Designing a minibinder for Shufflon protein B

The target is Shufflon protein B from Enterobacteriaceae.

Target sequence: MPRPDLERPPDFERKFNIFPDTGLALGQTCQSGIWTLSGKISSFEMIPGNDACGKYIYSKAYCPAGKQLVSGGYILSKWSGGSGWNSPDLSMPAAAENAWQIYTGGGVTGGTCMRAIAWCAKN

Starting minibinder: MNYTPEDRQVFALIGYYSTVRIMIATGAATLSFIKEQKKMVEEMIEAAKKKMPKGSDAQYAAIKVLRKLKELLEEAEKELQ

Predicted structure:
Amino acid sequence: MPRPDLERPPDFERKFNIFPDTGLALGQTCQSGIWTLSGKISSFEMIPGNDACGKYIYSKAYCPAGKQLVSGGYILSKWSGGSGWNSPDLSMPAAAENAWQIYTGGGVTGGTCMRAIAWCAKN
Amino acid sequence: MNYTPEDRQVFALIGYYSTVRIMIATGAATLSFIKEQKKMVEEMIEAAKKKMPKGSDAQYAAIKVLRKLKELLEEAEKELQ
């Protein structure tokens, strides 16, 4: 399915309007509220990836066999406020691997560590 | 839609916010984790003010997301104390 954000020129409100109507729940719901984590919580599992410290390091969180990636994100496991803005260059599915991945890139200081987080659930 | 590198940083911050929100909602976030994240978020707000292009949509969005995350962390800290 094509991504809706590729069909229209965005403005500020559309570009970053993920939270007010849907963005708070990108891992849980969409605009309609039809998408829910309404299944049994026992099948829902949070998987952290490896610690990626400093520049040019991947962190990947792989869903275990029998579960599929339903959402993902990252956390900061350590942060250095020293020299830079510390966001990953990449935080997105690695769908062929049934995983969530992040990539620290060039903007992450050596004192900052990040971990991909996958949420996985049974079909 | 026109995505700059700064826009990608904003999307990453939205993912971070969502991750922490779900951790709090599911009980996976300890008080110690919340306090550490709050300190980091406060510093990240200052970094966004100083390092992102002034007045840009991305700077505004980043600060808005980080402030929202700070509020979430403050509320969670209060609940757990």

Every structure here is modelled, and every statement about binding is a prediction drawn from a computed interface, not a measurement.

What does T19S do to the starting design, our first template? The binder's Thr19, in helix 1, hydrogen-bonds to the backbone of the target's Tyr74 and rests against Tyr74, Ile75 and Ile117. The change is predicted to diminish binding, so the template stays. No reliable bound arrangement emerges, but since serine keeps the hydroxyl and lacks only a methyl group, that methyl probably supplies useful packing.

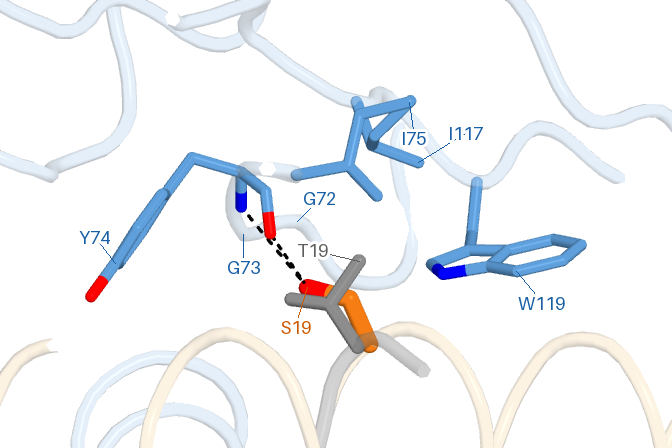
T19S near target Tyr74, Ile75 and Ile117, with the old side chain gray, the new one orange and target residues blue. Each close-up shows one of several predicted models, with close polar atoms joined by dashes; only those that persist from model to model count as bonds in the text.

How about R21Q with K68L? Binder Arg21 grazes target Gln28, while Lys68, in helix 3, has no lasting contact. The pair is predicted to be deleterious and is dropped. The variant cannot be placed with confidence, and the sparse original contacts do not explain why.

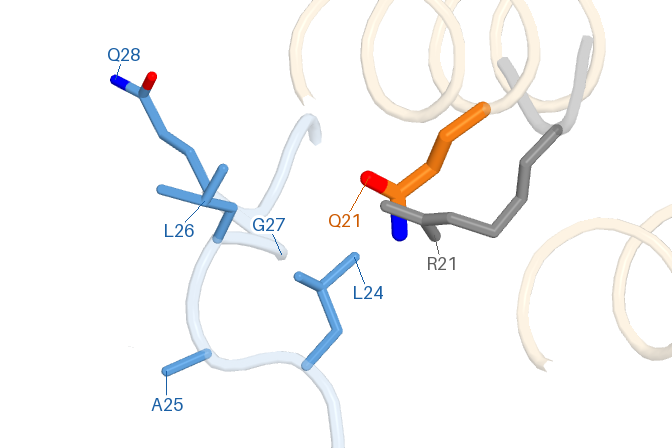
R21Q beside target Leu24, Ala25 and Gln28.

What follows from I14L and E43D, given that binder Ile14 has no steady partner and Glu43, in helix 2, leans on target Trp79? Together they are predicted to be neutral, leaving the template as it is. Leu14 reaches target Ile18, Asp43 lets go of Trp79, and the binder shifts, trading other contacts. The gains and losses may simply cancel.

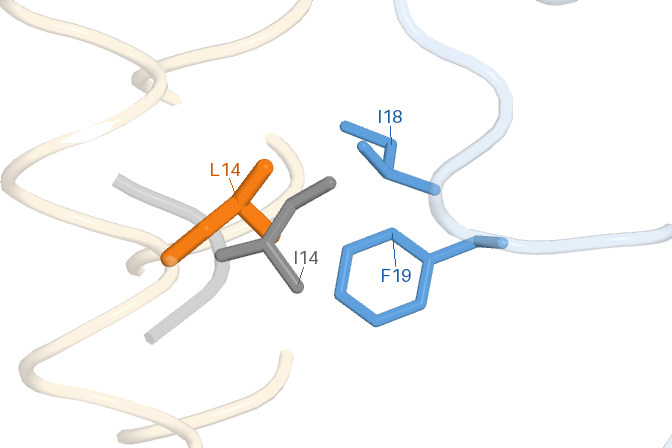
I14L with target Ile18 and Phe19.

Now take Q9E with I22L. Binder Gln9 lies against target Trp85 and hydrogen-bonds to it, and binder Ile22 meets target Trp119. What should we expect? This round is predicted to boost binding greatly and becomes the template. Leu22 still meets Trp119, while Glu9 only brushes target Trp85, Asn86 and Ser87. The binder shifts, bringing its Ala28 onto target Met46 and its Ala47 onto Trp79. A better overall seating may be the reason, though neither change can be credited alone.

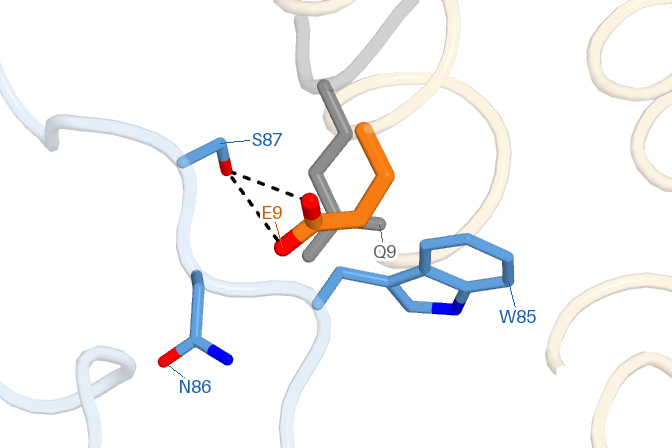
Q9E alongside target Trp85, Asn86 and Ser87.

What if I14L returns with Y16Q? Binder Ile14 now touches target Phe19, and binder Tyr16 lies across target Tyr74, Ile75 and Leu76. The combination is predicted to be strongly deleterious and is discarded, with no dependable pose to inspect. Since I14L appeared earlier in a neutral pair, suspicion falls on losing the aromatic ring that covers this hydrophobic strand.

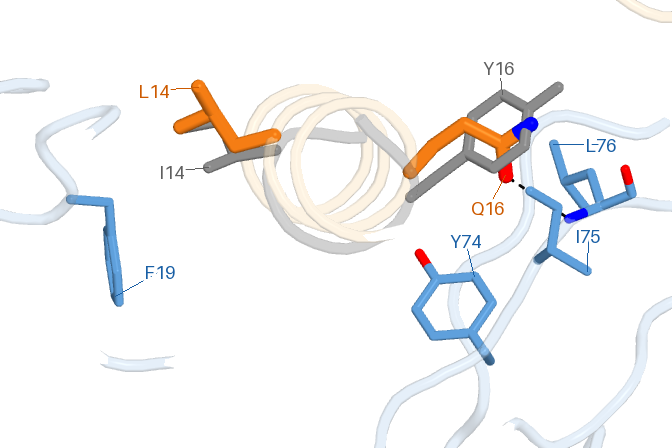
Y16Q and I14L among target Phe19, Tyr74, Ile75 and Leu76.

Where do G15E and A61G lead? Binder Gly15 hardly reaches target Tyr74, and binder Ala61 sits against target Phe12 and Phe16. They are predicted to be beneficial, and both enter the template. Glu15 lies along target Gly73 and Tyr74 and hydrogen-bonds to Ser91, whereas Gly61 keeps only a faint touch on Phe12. Filling the space at position 15 seems the likelier source of the gain.

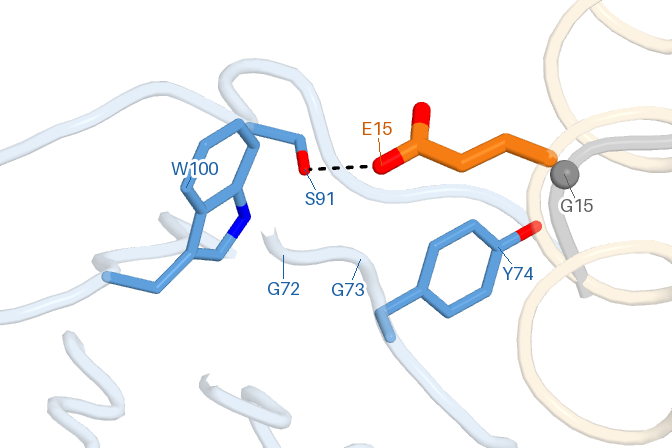
G15E facing target Gly73, Tyr74 and Ser91.

With Glu15 so placed, and binder Met44 against target Leu76, Trp79 and Asn86, how do E15H and M44W fare? They are predicted to diminish binding and are not kept. Both new residues retain the old partners, but binder Thr19 loses target Ile75 and binder Met40 loses Lys78. The bulky rings may disturb neighbouring packing, or the negative charge may be missed.

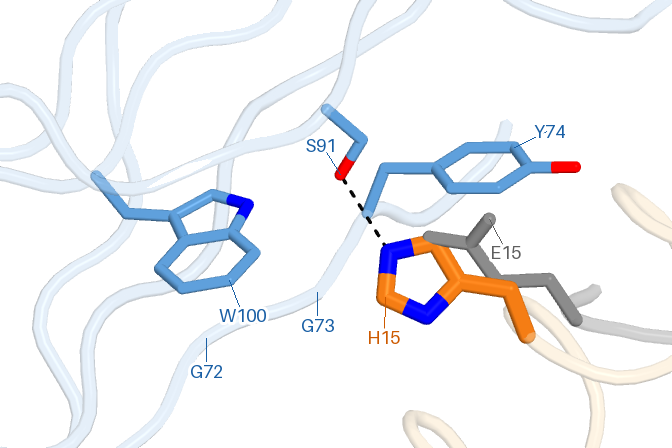
E15H with target Gly73, Tyr74 and Ser91.

And E15V alone, replacing the same glutamate at target Gly73, Tyr74 and Ser91? This is predicted to be deleterious, so Glu15 stays. Valine holds on to Tyr74 only, and binder Arg8 gains a salt bridge to target Asp89. A short, nonpolar side chain cannot make the Ser91 hydrogen bond, which plausibly accounts for part of the cost.

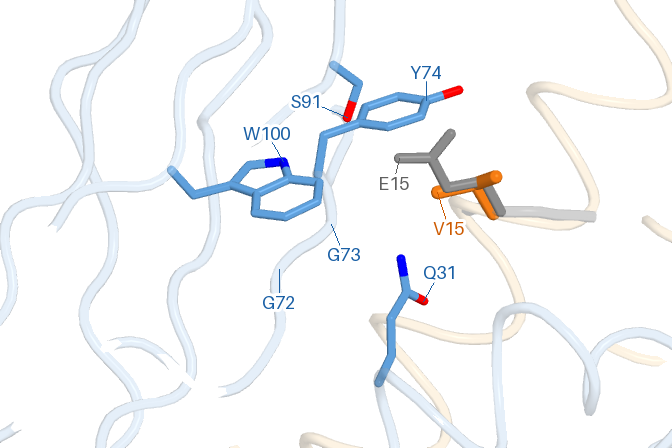
E15V near target Tyr74, Ser91 and Trp100.

Consider A12N with T19I. Binder Ala12 touches target Tyr74 and Ser87, with a backbone hydrogen bond involving Tyr74, and Thr19 still bonds to that tyrosine's backbone. Which way does this go? Binding is predicted to diminish sharply, and the template stands. Asn12 adds hydrogen bonds to target Ser87 and Pro88, while Ile19 keeps the packing but forfeits threonine's hydrogen bond. Read with T19S, this suggests position 19 needs both hydroxyl and methyl, although crowding by Asn12 could contribute.

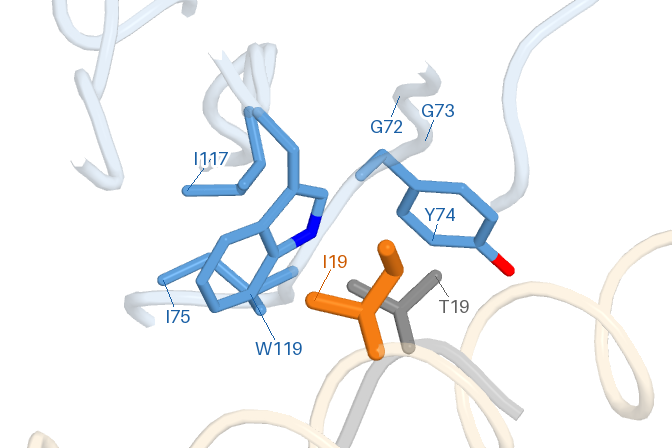
T19I against target Gly73, Tyr74, Ile75 and Ile117.

What does one added hydroxyl do in F33Y, where the binder's Phe33 rests on target Ile75? It is predicted to be deleterious, and phenylalanine remains. Tyr33 still meets Ile75, with a few contacts changing elsewhere. The cause is unclear, though a polar group may be awkward beside this hydrophobic partner.

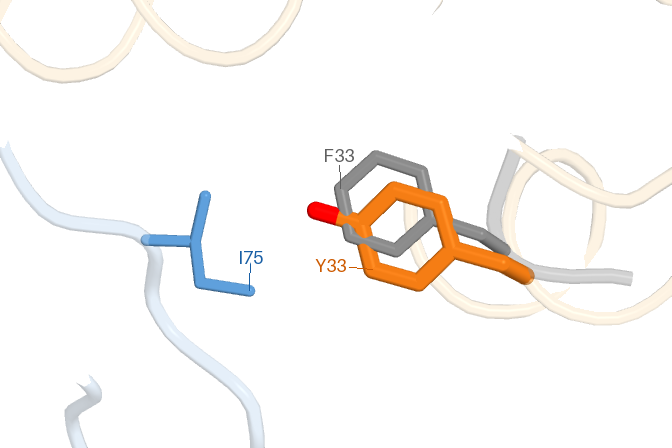
F33Y next to target Ile75.

How would F11Y, Q37F and A47I act together? Binder Phe11 contacts target Phe16, Gln37 hydrogen-bonds to the backbone of target Leu76, and Ala47 touches target Trp79. The trio is predicted to diminish binding severely and is set aside. Its placement is uncertain. Phenylalanine cannot make glutamine's side-chain hydrogen bond, but added bulk at any of the three sites could also matter.

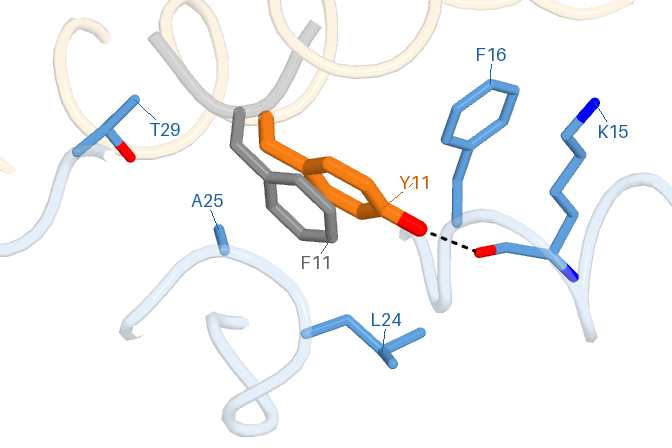
F11Y near target Lys15, Phe16 and Leu24.

What comes of reversing a charge with E36K, when the binder's Glu36 makes no steady target contact? The change is predicted to boost binding and joins the template. Lys36 hydrogen-bonds to the backbone of target Ser77, and binder Tyr17 and Met23 pick up target Leu24 and Met46, respectively. Lysine can donate a hydrogen bond to a backbone carbonyl, as glutamate cannot, which probably extends the grip along this strand.

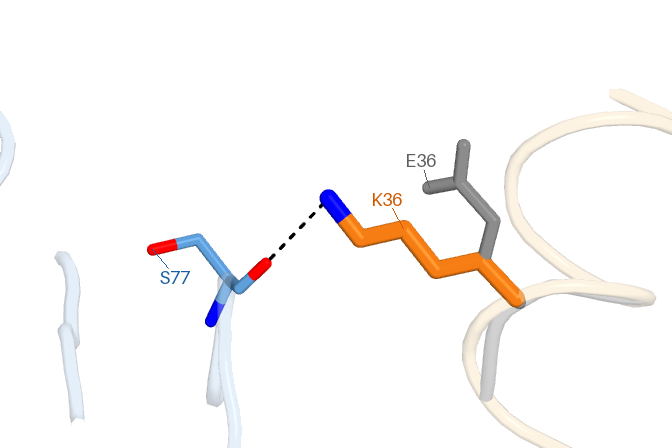
E36K beside target Ser77.

Next come Y16V, V20F and R21M. Binder Tyr16 covers target Tyr74 through Leu76, while Val20 and Arg21 only skim target Ile75 and Leu24, respectively. What is the effect? The set is predicted to be highly deleterious and is rejected, yielding no trustworthy pose. Both rounds that remove Tyr16 fare badly, which points to its ring without isolating it.

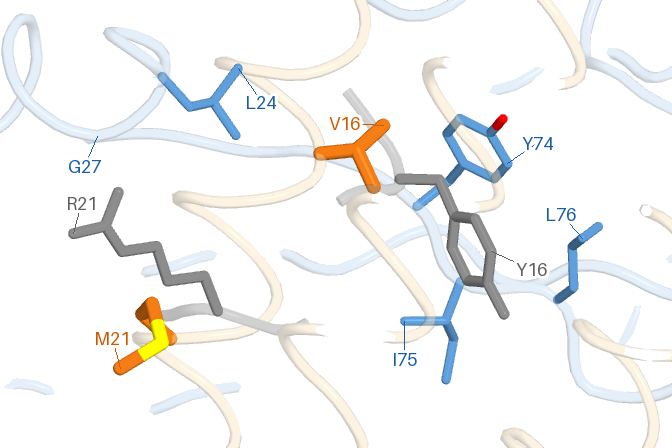
Y16V and R21M, laid onto the earlier design's pose, with target Leu24, Tyr74, Ile75 and Leu76.

What of E15A, L22Q and G55Y? In the binder, Glu15 bonds to target Ser91, Leu22 presses on target Trp119, and the loop residue Gly55 grazes target Pro9. This round is predicted to diminish binding greatly, so none is kept. Ala15 retains only Tyr74, Gln22 touches and hydrogen-bonds to Trp119, and Tyr55 finds target Arg3. The new contacts apparently cannot make up for losing the Ser91 bond and a hydrophobic leucine.

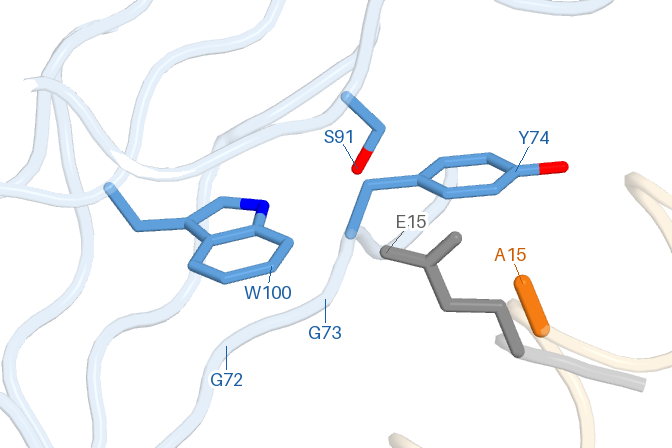
E15A with target Gly73, Tyr74 and Ser91.

How does the template respond to P5T and E15K, with its Pro5 on target Trp85 and its Glu15 at Gly73, Tyr74 and Ser91? The pair is predicted to be deleterious and is left behind. Thr5 has no stable contact, and Lys15 keeps the packing without the Ser91 bond. Length alone seems insufficient at position 15, though losing the proline may also count.

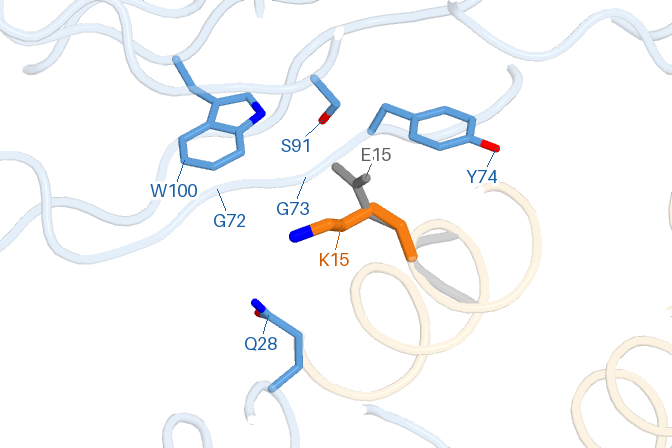
E15K near target Gly73, Tyr74 and Ser91.

Suppose we make A28N, E42K and A58M. Binder Ala28, in a loop, touches target Met46, Glu42 has no regular partner, and Ala58 just reaches target Phe16. What then? These are predicted to be beneficial, and all three pass into the template. Asn28 stays on Met46, Lys42 remains free, and Met58 brushes target Trp85. The binder shifts, so its Leu22 gains target Trp35 and its Met52 gains Trp85. The benefit may come from this repositioning, which cannot be assigned to one change.

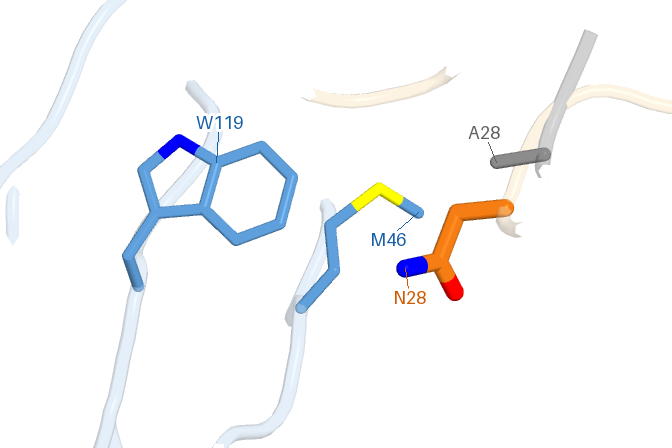
A28N beside target Met46 and Trp119.

What happens with L22Q, M52N and G55L? Binder Leu22 now contacts target Trp35 and Trp119, Met52 lies on target Trp85, and Gly55 skims target Pro2 and Arg3. Binding is predicted to diminish steeply, and the template holds. No convincing complex results. Putting polar amides where hydrophobic side chains met tryptophans is a plausible cause, consistent with the earlier round containing L22Q.

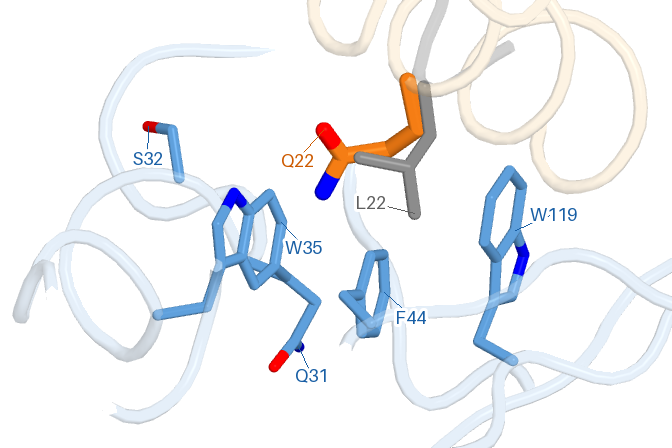
L22Q, laid onto the earlier design's pose, among target Trp35, Phe44 and Trp119.

What does M1D do, given that the binder's Met1 rests against target Lys15? It is predicted to be neutral and is not adopted. Asp1 scarcely touches Lys15 despite their opposite charges, perhaps because the chain end is too mobile to hold a salt bridge.

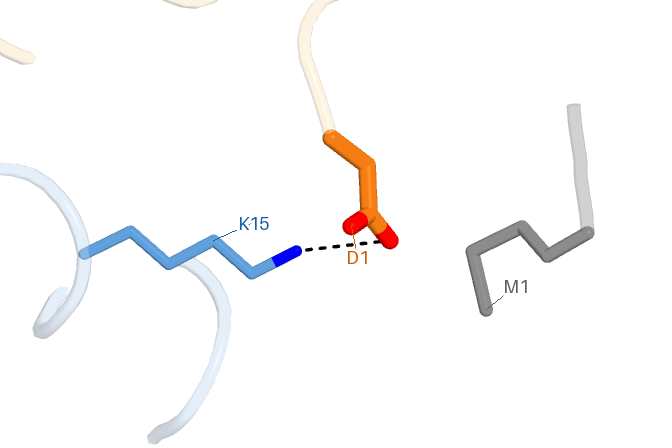
M1D near target Lys15, with the old binder laid onto the new pose.

And E43Q with K51H, where binder Glu43 leans on target Trp79 and Lys51 lightly meets target Gly81 and Gly82? Predicted binding is essentially unchanged, and the template stays. The pose shifts, but Gln43 keeps Trp79 and His51 grazes Gly82, suggesting that these contacts depend little on charge.

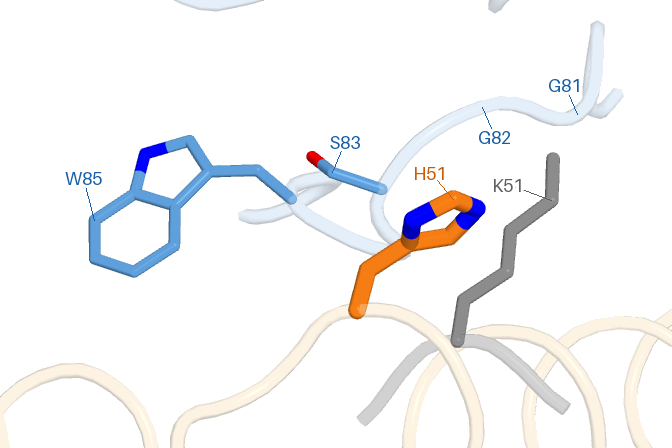
K51H by target Gly81, Gly82, Ser83 and Trp85.

The best design overall carries Q9E, G15E, I22L, A28N, E36K, E42K, A58M and A61G. It is predicted to bind far better than the start, with a confidently modelled interface.

Its sequence: MNYTPEDREVFALIEYYSTVRLMIATGNATLSFIKKQKKMVKEMIEAAKKKMPKGSDMQYGAIKVLRKLKELLEEAEKELQ

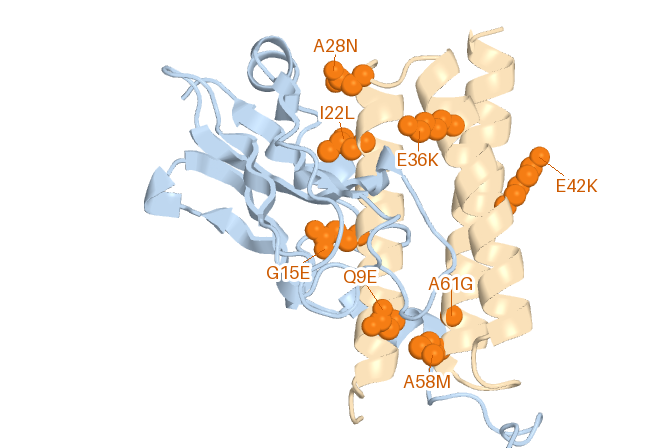
The whole final complex, with the target pale blue, the binder pale orange and side chains that differ from the start as orange spheres.

So what does this target want from a binder? The predictions favor close coverage of its strand from Gly73 to Lys78. On the binder's helix 1, that means an aromatic Tyr16 across the hydrophobic side chains, Thr19 offering both packing and a hydrogen bond to the backbone, and Glu15 reaching target Ser91. On helix 2, they favor Phe33 against target Ile75, with the hydrogen-bond donors Lys36 and Gln37 addressing the backbone of target Ser77 and Leu76. Single changes support the choices at binder positions 15, 19, 33 and 36, while the rest are inferred from combinations and modelled contacts.

Around this strand, the favored design meets aromatic residues with hydrophobic ones: binder Leu22 on target Trp35 and Trp119, Met44 and Ala47 on target Trp79, Met52 on target Trp85, and Phe11 on target Phe16. Binder positions 1, 43 and 51 appear more tolerant. The predictions argue against making the hydrophobic contacts polar, adding bulk where helix 2 already packs, removing the ring of Tyr16, or giving up Glu15 or Thr19.